Side-chain edits in a minibinder against a GYD domain protein

The target was a GYD domain-containing protein from Alphaproteobacteria. The site was a mostly helical surface, where a nonpolar patch of methionine, alanine and valine lay among asparagines, aspartates and a lysine. A 94-residue minibinder faced it with its first and fourth helices.

Target sequence: MYATSADWSFDSKPDFPDLDNFIANLKAAGAINWHYVMTSETTARTMIVWPDKETAHKALSMVRDDAEATTAQKITSTCEGEIVAGF

Starting binder sequence: SEAERNARHFREMMEVYDQLSERLKALEAAGVEPEEQPEVDAEADVLEGLLGNSPAFVEHVLAVVARLEPTMTIGGLRRLMAVMRAWYSHQLNQ

Co-folded model of the target and the binder:
């Protein structure tokens, strides 16, 4: 399994009234798990678990572009890698 | 099955979007000036009418890419990618 992560920034504290669309689209893209963590009032970190690197890379361009286009957030850094341990 | 076909179409569209994104980034890195592309704008207008019909939308995107991708400008790529993102965001509301 493979993990992708992004750090995000906002101009002001975000409002998350409805995330069902993001969750459904990530599942349709093949994501196994998704966590969206507020790391401050104006920053966040996401973690997505994918079945493999190929699935992640095919999906990321649209997923990240959609998130930036439909919310007032910008990516500030990314990282990714193979998952070697977890539960 | 219909569910398996829909999943394959969804992943295919994400793969096509990634290919267009790489081409757009390459043109931007080369300093190519953005140029509008009325031919692609017209196709994108048709696609906006198909957002509620994923099989027709997918088929039309594939036809547009097969015909026009070698000559798409930065403006054309941005326009097509925007309607594909609208389709992606629309999937929940069917």

All structures and outcomes here were predicted by a model, and none was measured in an experiment.

The first variant carried Met84Val in the binder's fourth helix, where the methionine had only grazed target Met62. Predicted affinity rose, and this became the best design so far. Valine made the same marginal contact, so the local contacts did not explain the gain. The smaller side chain may have let the binder settle differently: its Phe10 gained contact with target Met62, while its Glu15 lost a salt bridge to target Lys58.

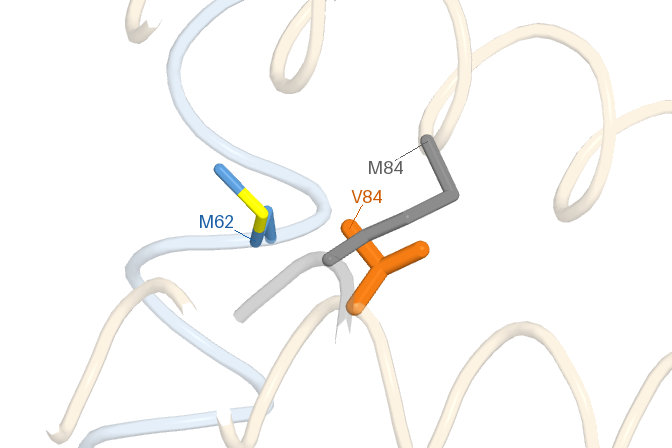
Met84Val beside target Met62, with the old side chain in gray, the new one in orange and the target in blue. Here and below, any dashes link polar atoms that lie close in one sampled model; some don't hold up in repeat predictions, and the text doesn't count them.

Phe10Tyr/Val84Ile changed that valine along with a first-helix phenylalanine that rested against target Asn25, Ala29 and Met62. The result was a large predicted loss. The model could not place the binder reliably, and the effect of the added hydroxyl could not be separated from that of the added methyl group.

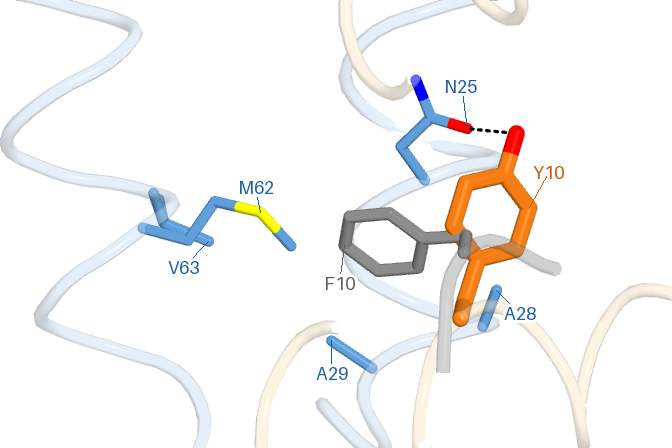
Phe10Tyr with target Asn25, Ala29, Met62 and their neighbors.

Arg85Lys replaced a fourth-helix arginine lying against target Asp65 and Asp66. Predicted affinity fell steeply, and no dependable binding geometry emerged. Since lysine kept the positive charge, the arginine's reach or broad, flat tip probably mattered.

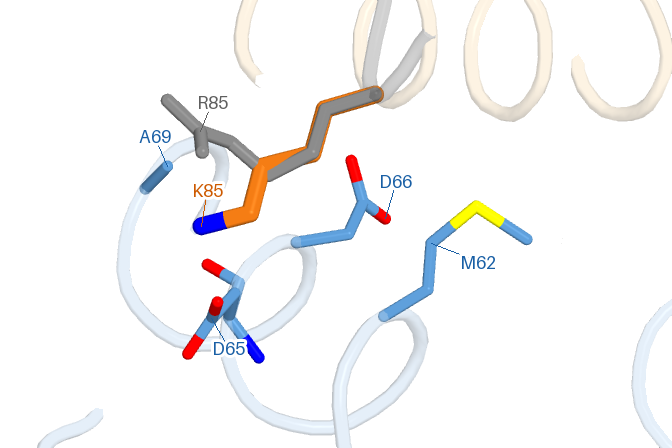
Arg85Lys, overlaid on the earlier design's pose, near target Asp65 and Asp66.

One turn along the helix, Ser89Arg changed a serine that only brushed target Asp66 and Thr70. This edit was expected to enhance affinity greatly, and it was carried forward. The arginine formed a salt bridge with target Asp66, apparently supplying both the length and the complementary charge that serine lacked.

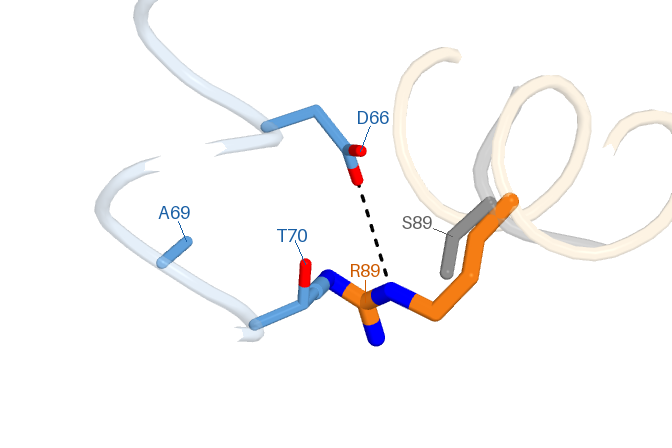
Ser89Arg with target Asp66, Ala69 and Thr70.

In the first helix, Tyr17Arg replaced a tyrosine that lay across target Ser61, Met62 and Asp65 and hydrogen-bonded to the aspartate. It was predicted to be very harmful, and the binder's placement became uncertain. Even beside an aspartate, positive charge seemed a poor substitute for the ring and its hydroxyl.

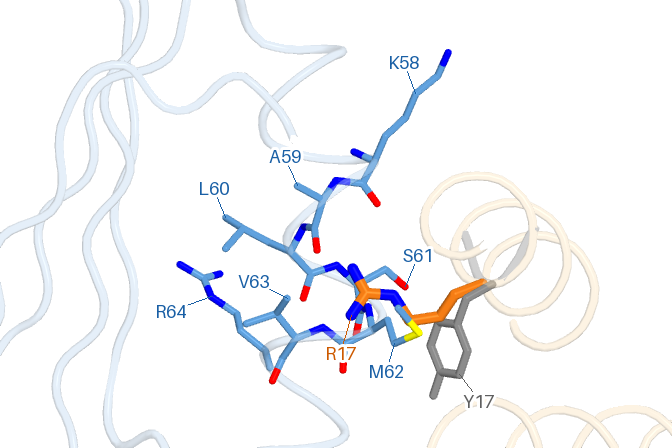
Tyr17Arg, overlaid on the earlier design's pose, with the target stretch from Lys58 to Arg64.

Tyr17Trp exchanged the same tyrosine, with its bond to target Asp65, for a larger aromatic residue. Predicted affinity decreased sharply. There was no reliable complex to inspect, but tryptophan may have been too broad, or unable to put a hydrogen-bond donor where the hydroxyl had been.

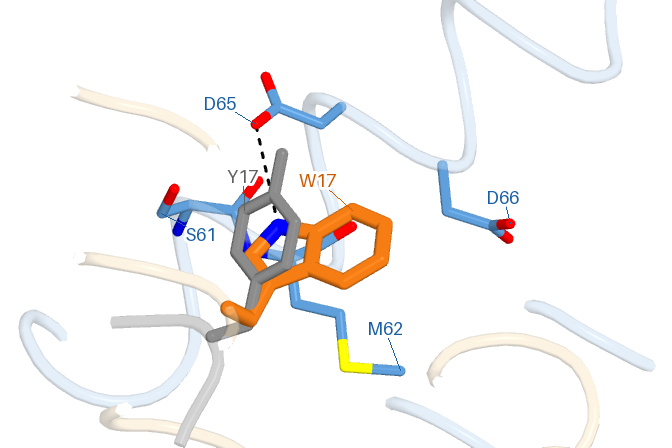
Tyr17Trp with target Ser61, Met62, Asp65 and Asp66.

Phe10Leu/Asp18Ala altered two first-helix residues: the phenylalanine touching target Asn25, Ala29 and Met62, and an aspartate touching target Lys58 and Ser61. The pair gave a predicted gain and joined Val84 and Arg89 in the best design so far. The leucine touched only Asn25 and the alanine only Lys58, but binder Met14 gained contact with target Met62, and binder Glu15 recovered its salt bridge to Lys58. Smaller side chains may have let these neighbors fit better, and alanine generally suits a helix better than aspartate does. Neither edit could be credited alone.

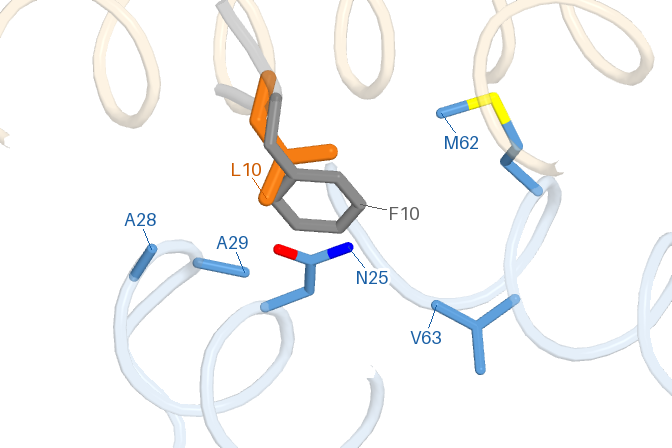
Phe10Leu with target Asn25, Ala29, Met62 and nearby residues.

Leu10Tyr put a ring in place of the leucine beside target Asn25. It was predicted to be harmless but no better, so leucine stayed. The tyrosine reached target Met62 as well, perhaps offsetting the loss of binder Met14's contact there and of binder Glu15's salt bridge. This tolerance cast suspicion on Val84Ile in the earlier pair, although the surrounding design had since changed.

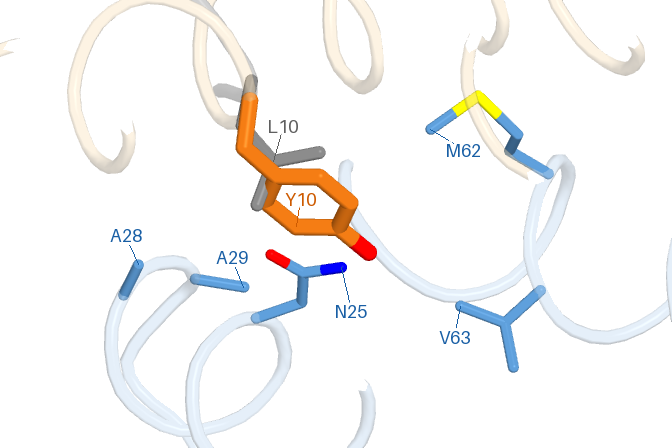
Leu10Tyr near target Asn25, Ala29 and Met62.

Met14Tyr changed a first-helix methionine nestled among target Ala29, Ala59 and Met62. A large predicted loss followed. The tyrosine kept those contacts, reached target Val63 and hydrogen-bonded to the backbone of target Asn25, so lost contacts were not the explanation. A rigid ring with a polar tip may have fitted this nonpolar patch less comfortably than flexible methionine.

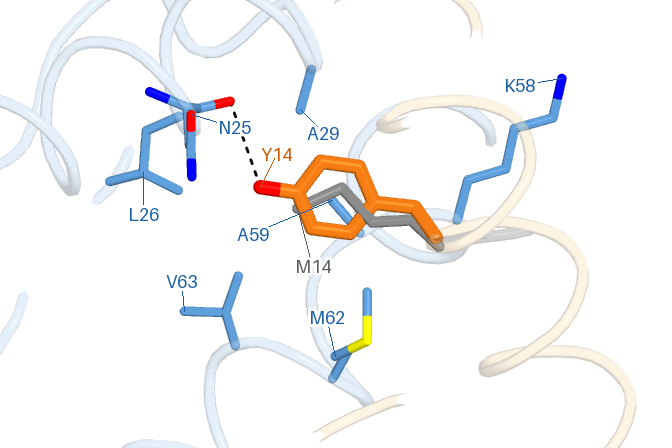
Met14Tyr among target Asn25, Ala29, Ala59, Met62 and Val63.

Val84Lys introduced a charge where the binder's valine made glancing contact with target Met62. The edit was expected to reduce affinity severely, and the model found no convincing arrangement for the complex. A long, charged side chain may have disturbed nonpolar packing within the binder or next to that methionine.

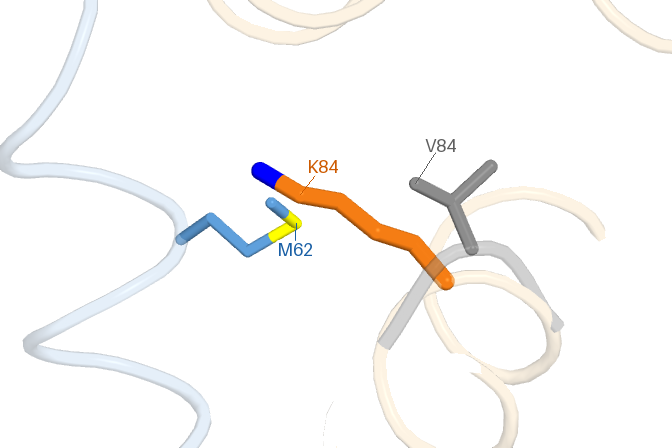
Val84Lys, overlaid on the earlier design's pose, beside target Met62.

Met14Phe replaced the methionine against target Ala29, Ala59 and Met62 with a wholly nonpolar ring. Predicted affinity fell, though less than with tyrosine. Phenylalanine also kept those contacts and added target Val63. Together, the two variants suggested that the ring itself was costly here and that a hydroxyl added to the cost.

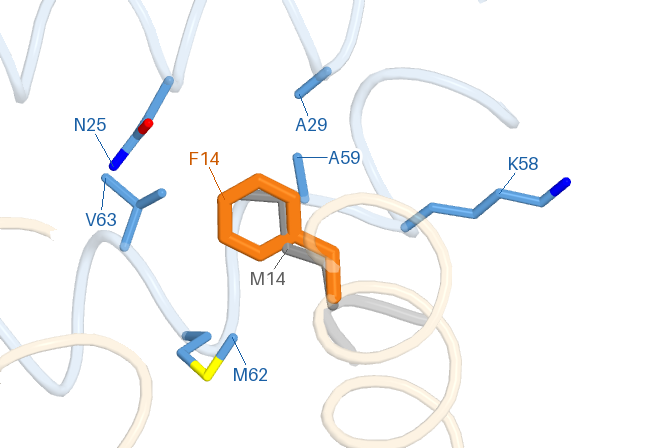
Met14Phe among target Ala29, Ala59, Met62 and Val63.

Arg85Ile swapped the arginine, which now leaned on target Asp65, for a branched hydrocarbon. This was predicted to be harmful. Isoleucine touched target Met62 and Asp66 instead, and binder Tyr88 gained contact with target Asn25. The new packing may have partly compensated for the missing arginine, which would fit a milder loss than lysine had caused in an earlier design.

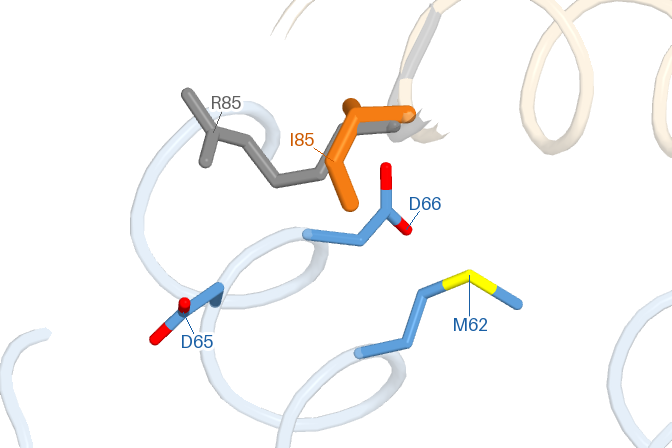
Arg85Ile with target Met62, Asp65 and Asp66.

Leu10Asn/Tyr88Lys changed the leucine against target Asn25 and a fourth-helix tyrosine covering target Met62, Val63 and Asp66. Predicted affinity decreased greatly. The asparagine had no consistent partner on the target, while the lysine touched Asn25 and Met62 without forming a salt bridge to Asp66. Binder Arg11 also lost its hydrogen bond to the backbone of target Ala28, and binder Leu92 parted from target Phe22. Reduced nonpolar packing was a plausible cause, though each edit's share was unknown.

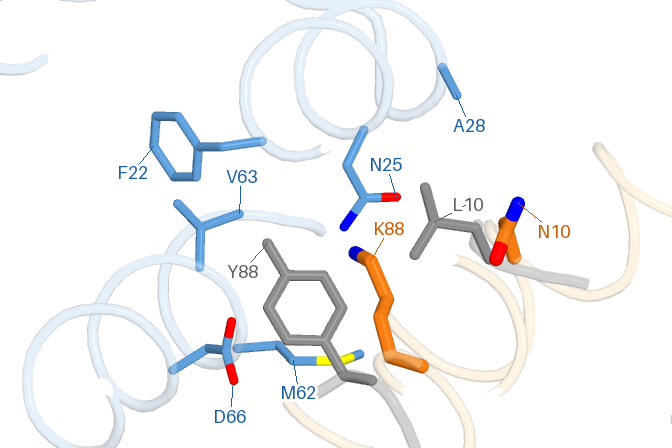
Leu10Asn/Tyr88Lys with target Phe22, Asn25, Ala28, Met62, Val63 and Asp66.

His60Ala shortened a side chain in the binder's third helix that had no lasting contact with the target. Predicted affinity was essentially unchanged, and the edit was not kept. Alanine had no such contact either, so the position probably contributed little to recognition.

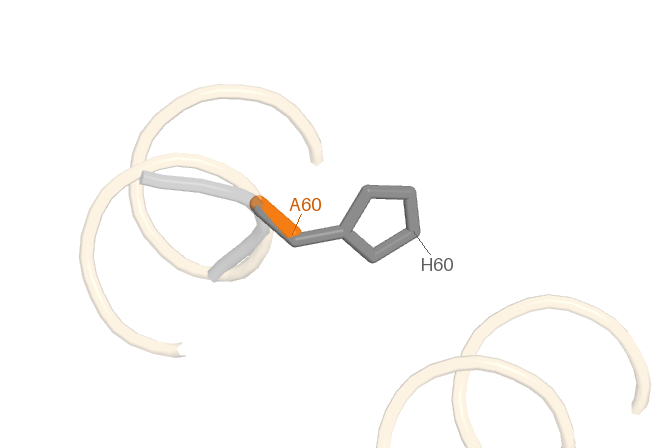
His60Ala, with no target residue near enough to be drawn.

Tyr88Leu put a smaller nonpolar side chain in place of the ring over target Met62, Val63 and Asp66. The predicted loss was large. Leucine touched target Asn25, Met62 and Asp66 but missed Val63, and binder Leu92 again lost target Phe22. Since the lysine variant had lost the same contacts, tyrosine's size and shape seemed important for seating this end of the helix.

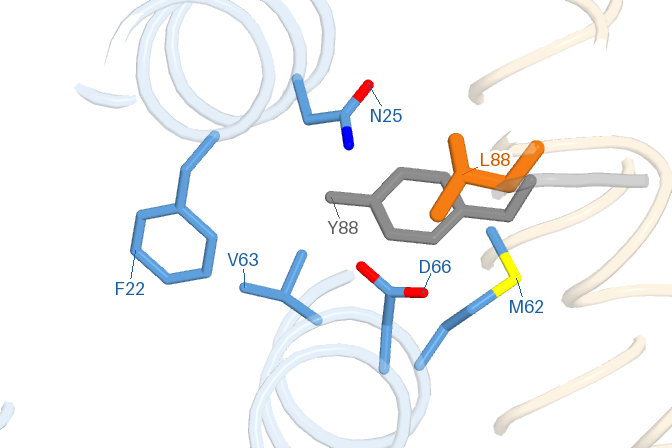
Tyr88Leu with target Phe22, Asn25, Met62, Val63 and Asp66.

Glu15Gln/Tyr17Asn replaced the glutamate paired with target Lys58 and the tyrosine spanning target Ser61, Met62 and Asp65. The combination was expected to reduce affinity substantially. Glutamine still touched Lys58, with a hydrogen bond between their backbones, but the salt bridge was gone. Asparagine touched Met62 and hydrogen-bonded to Ser61 and Asp65. These bonds apparently could not make up for the lost charge, the lost ring or both.

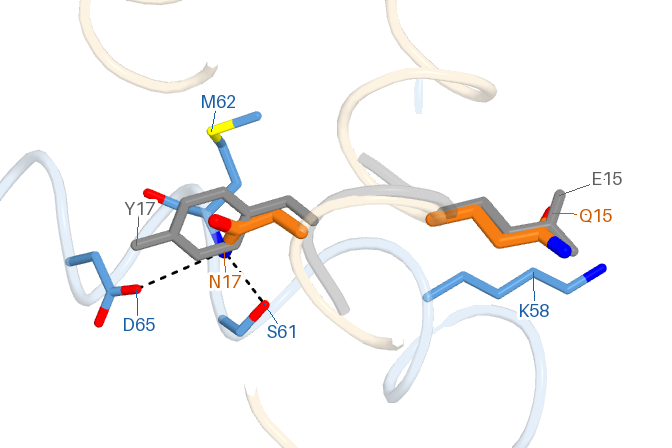
Glu15Gln/Tyr17Asn with target Lys58, Ser61, Met62 and Asp65.

Ser21Arg lengthened a serine in the binder's first helix that just skimmed target Ser61. Predicted affinity stayed about level, and the best design so far kept its serine. The arginine formed a salt bridge with target Asp65, but binder Ala18 lost contact with target Lys58, as did binder Leu92 with target Asn21. Those changes may have cancelled out.

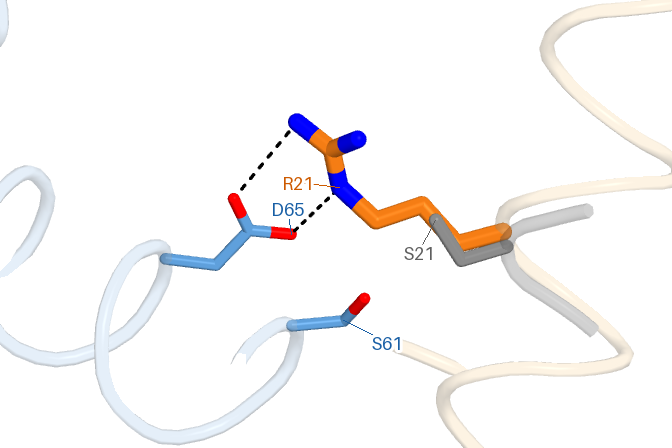
Ser21Arg with target Ser61 and Asp65.

The best design overall carried Phe10Leu/Asp18Ala/Met84Val/Ser89Arg. Its interface was modelled with confidence, and its predicted affinity was far above that of the start.

Final binder sequence: SEAERNARHLREMMEVYAQLSERLKALEAAGVEPEEQPEVDAEADVLEGLLGNSPAFVEHVLAVVARLEPTMTIGGLRRLMAVVRAWYRHQLNQ

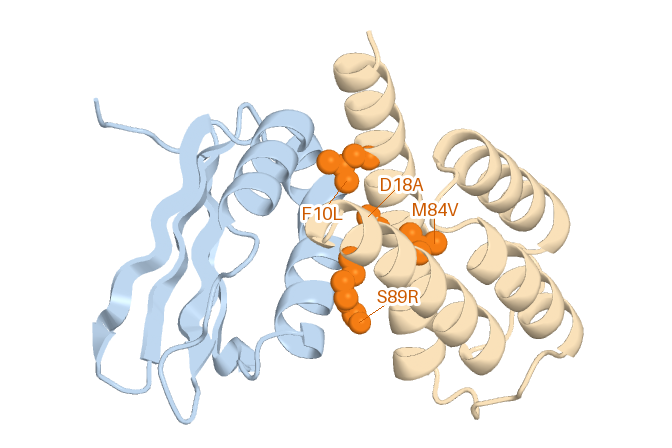
The final complex, with the target in pale blue, the binder in pale orange and side chains that differ from the start as orange spheres.

Taken together, the predictions favored a binder that surrounded target Met62 with a flexible methionine at position 14 and tyrosines at 17 and 88, the first hydrogen-bonding to target Asp65 and the second reaching target Val63. Around that center, they favored binder arginines at 85 and 89 facing target Asp65 and Asp66. The best design also paired its Glu15 with target Lys58 and laid its Leu92 against target Asn21, Phe22 and Asn25, though neither role was tested alone. Valine was preferred at binder position 84, leucine or tyrosine served at 10, and alanine at 18 was favored in combination with Leu10.

The predictions argued against rings at binder position 14, lysine at 84, lysine or isoleucine at 85, and every replacement tried for the two tyrosines. On this surface, they appeared to favor side chains of fitting shape over those that merely added contacts or charge.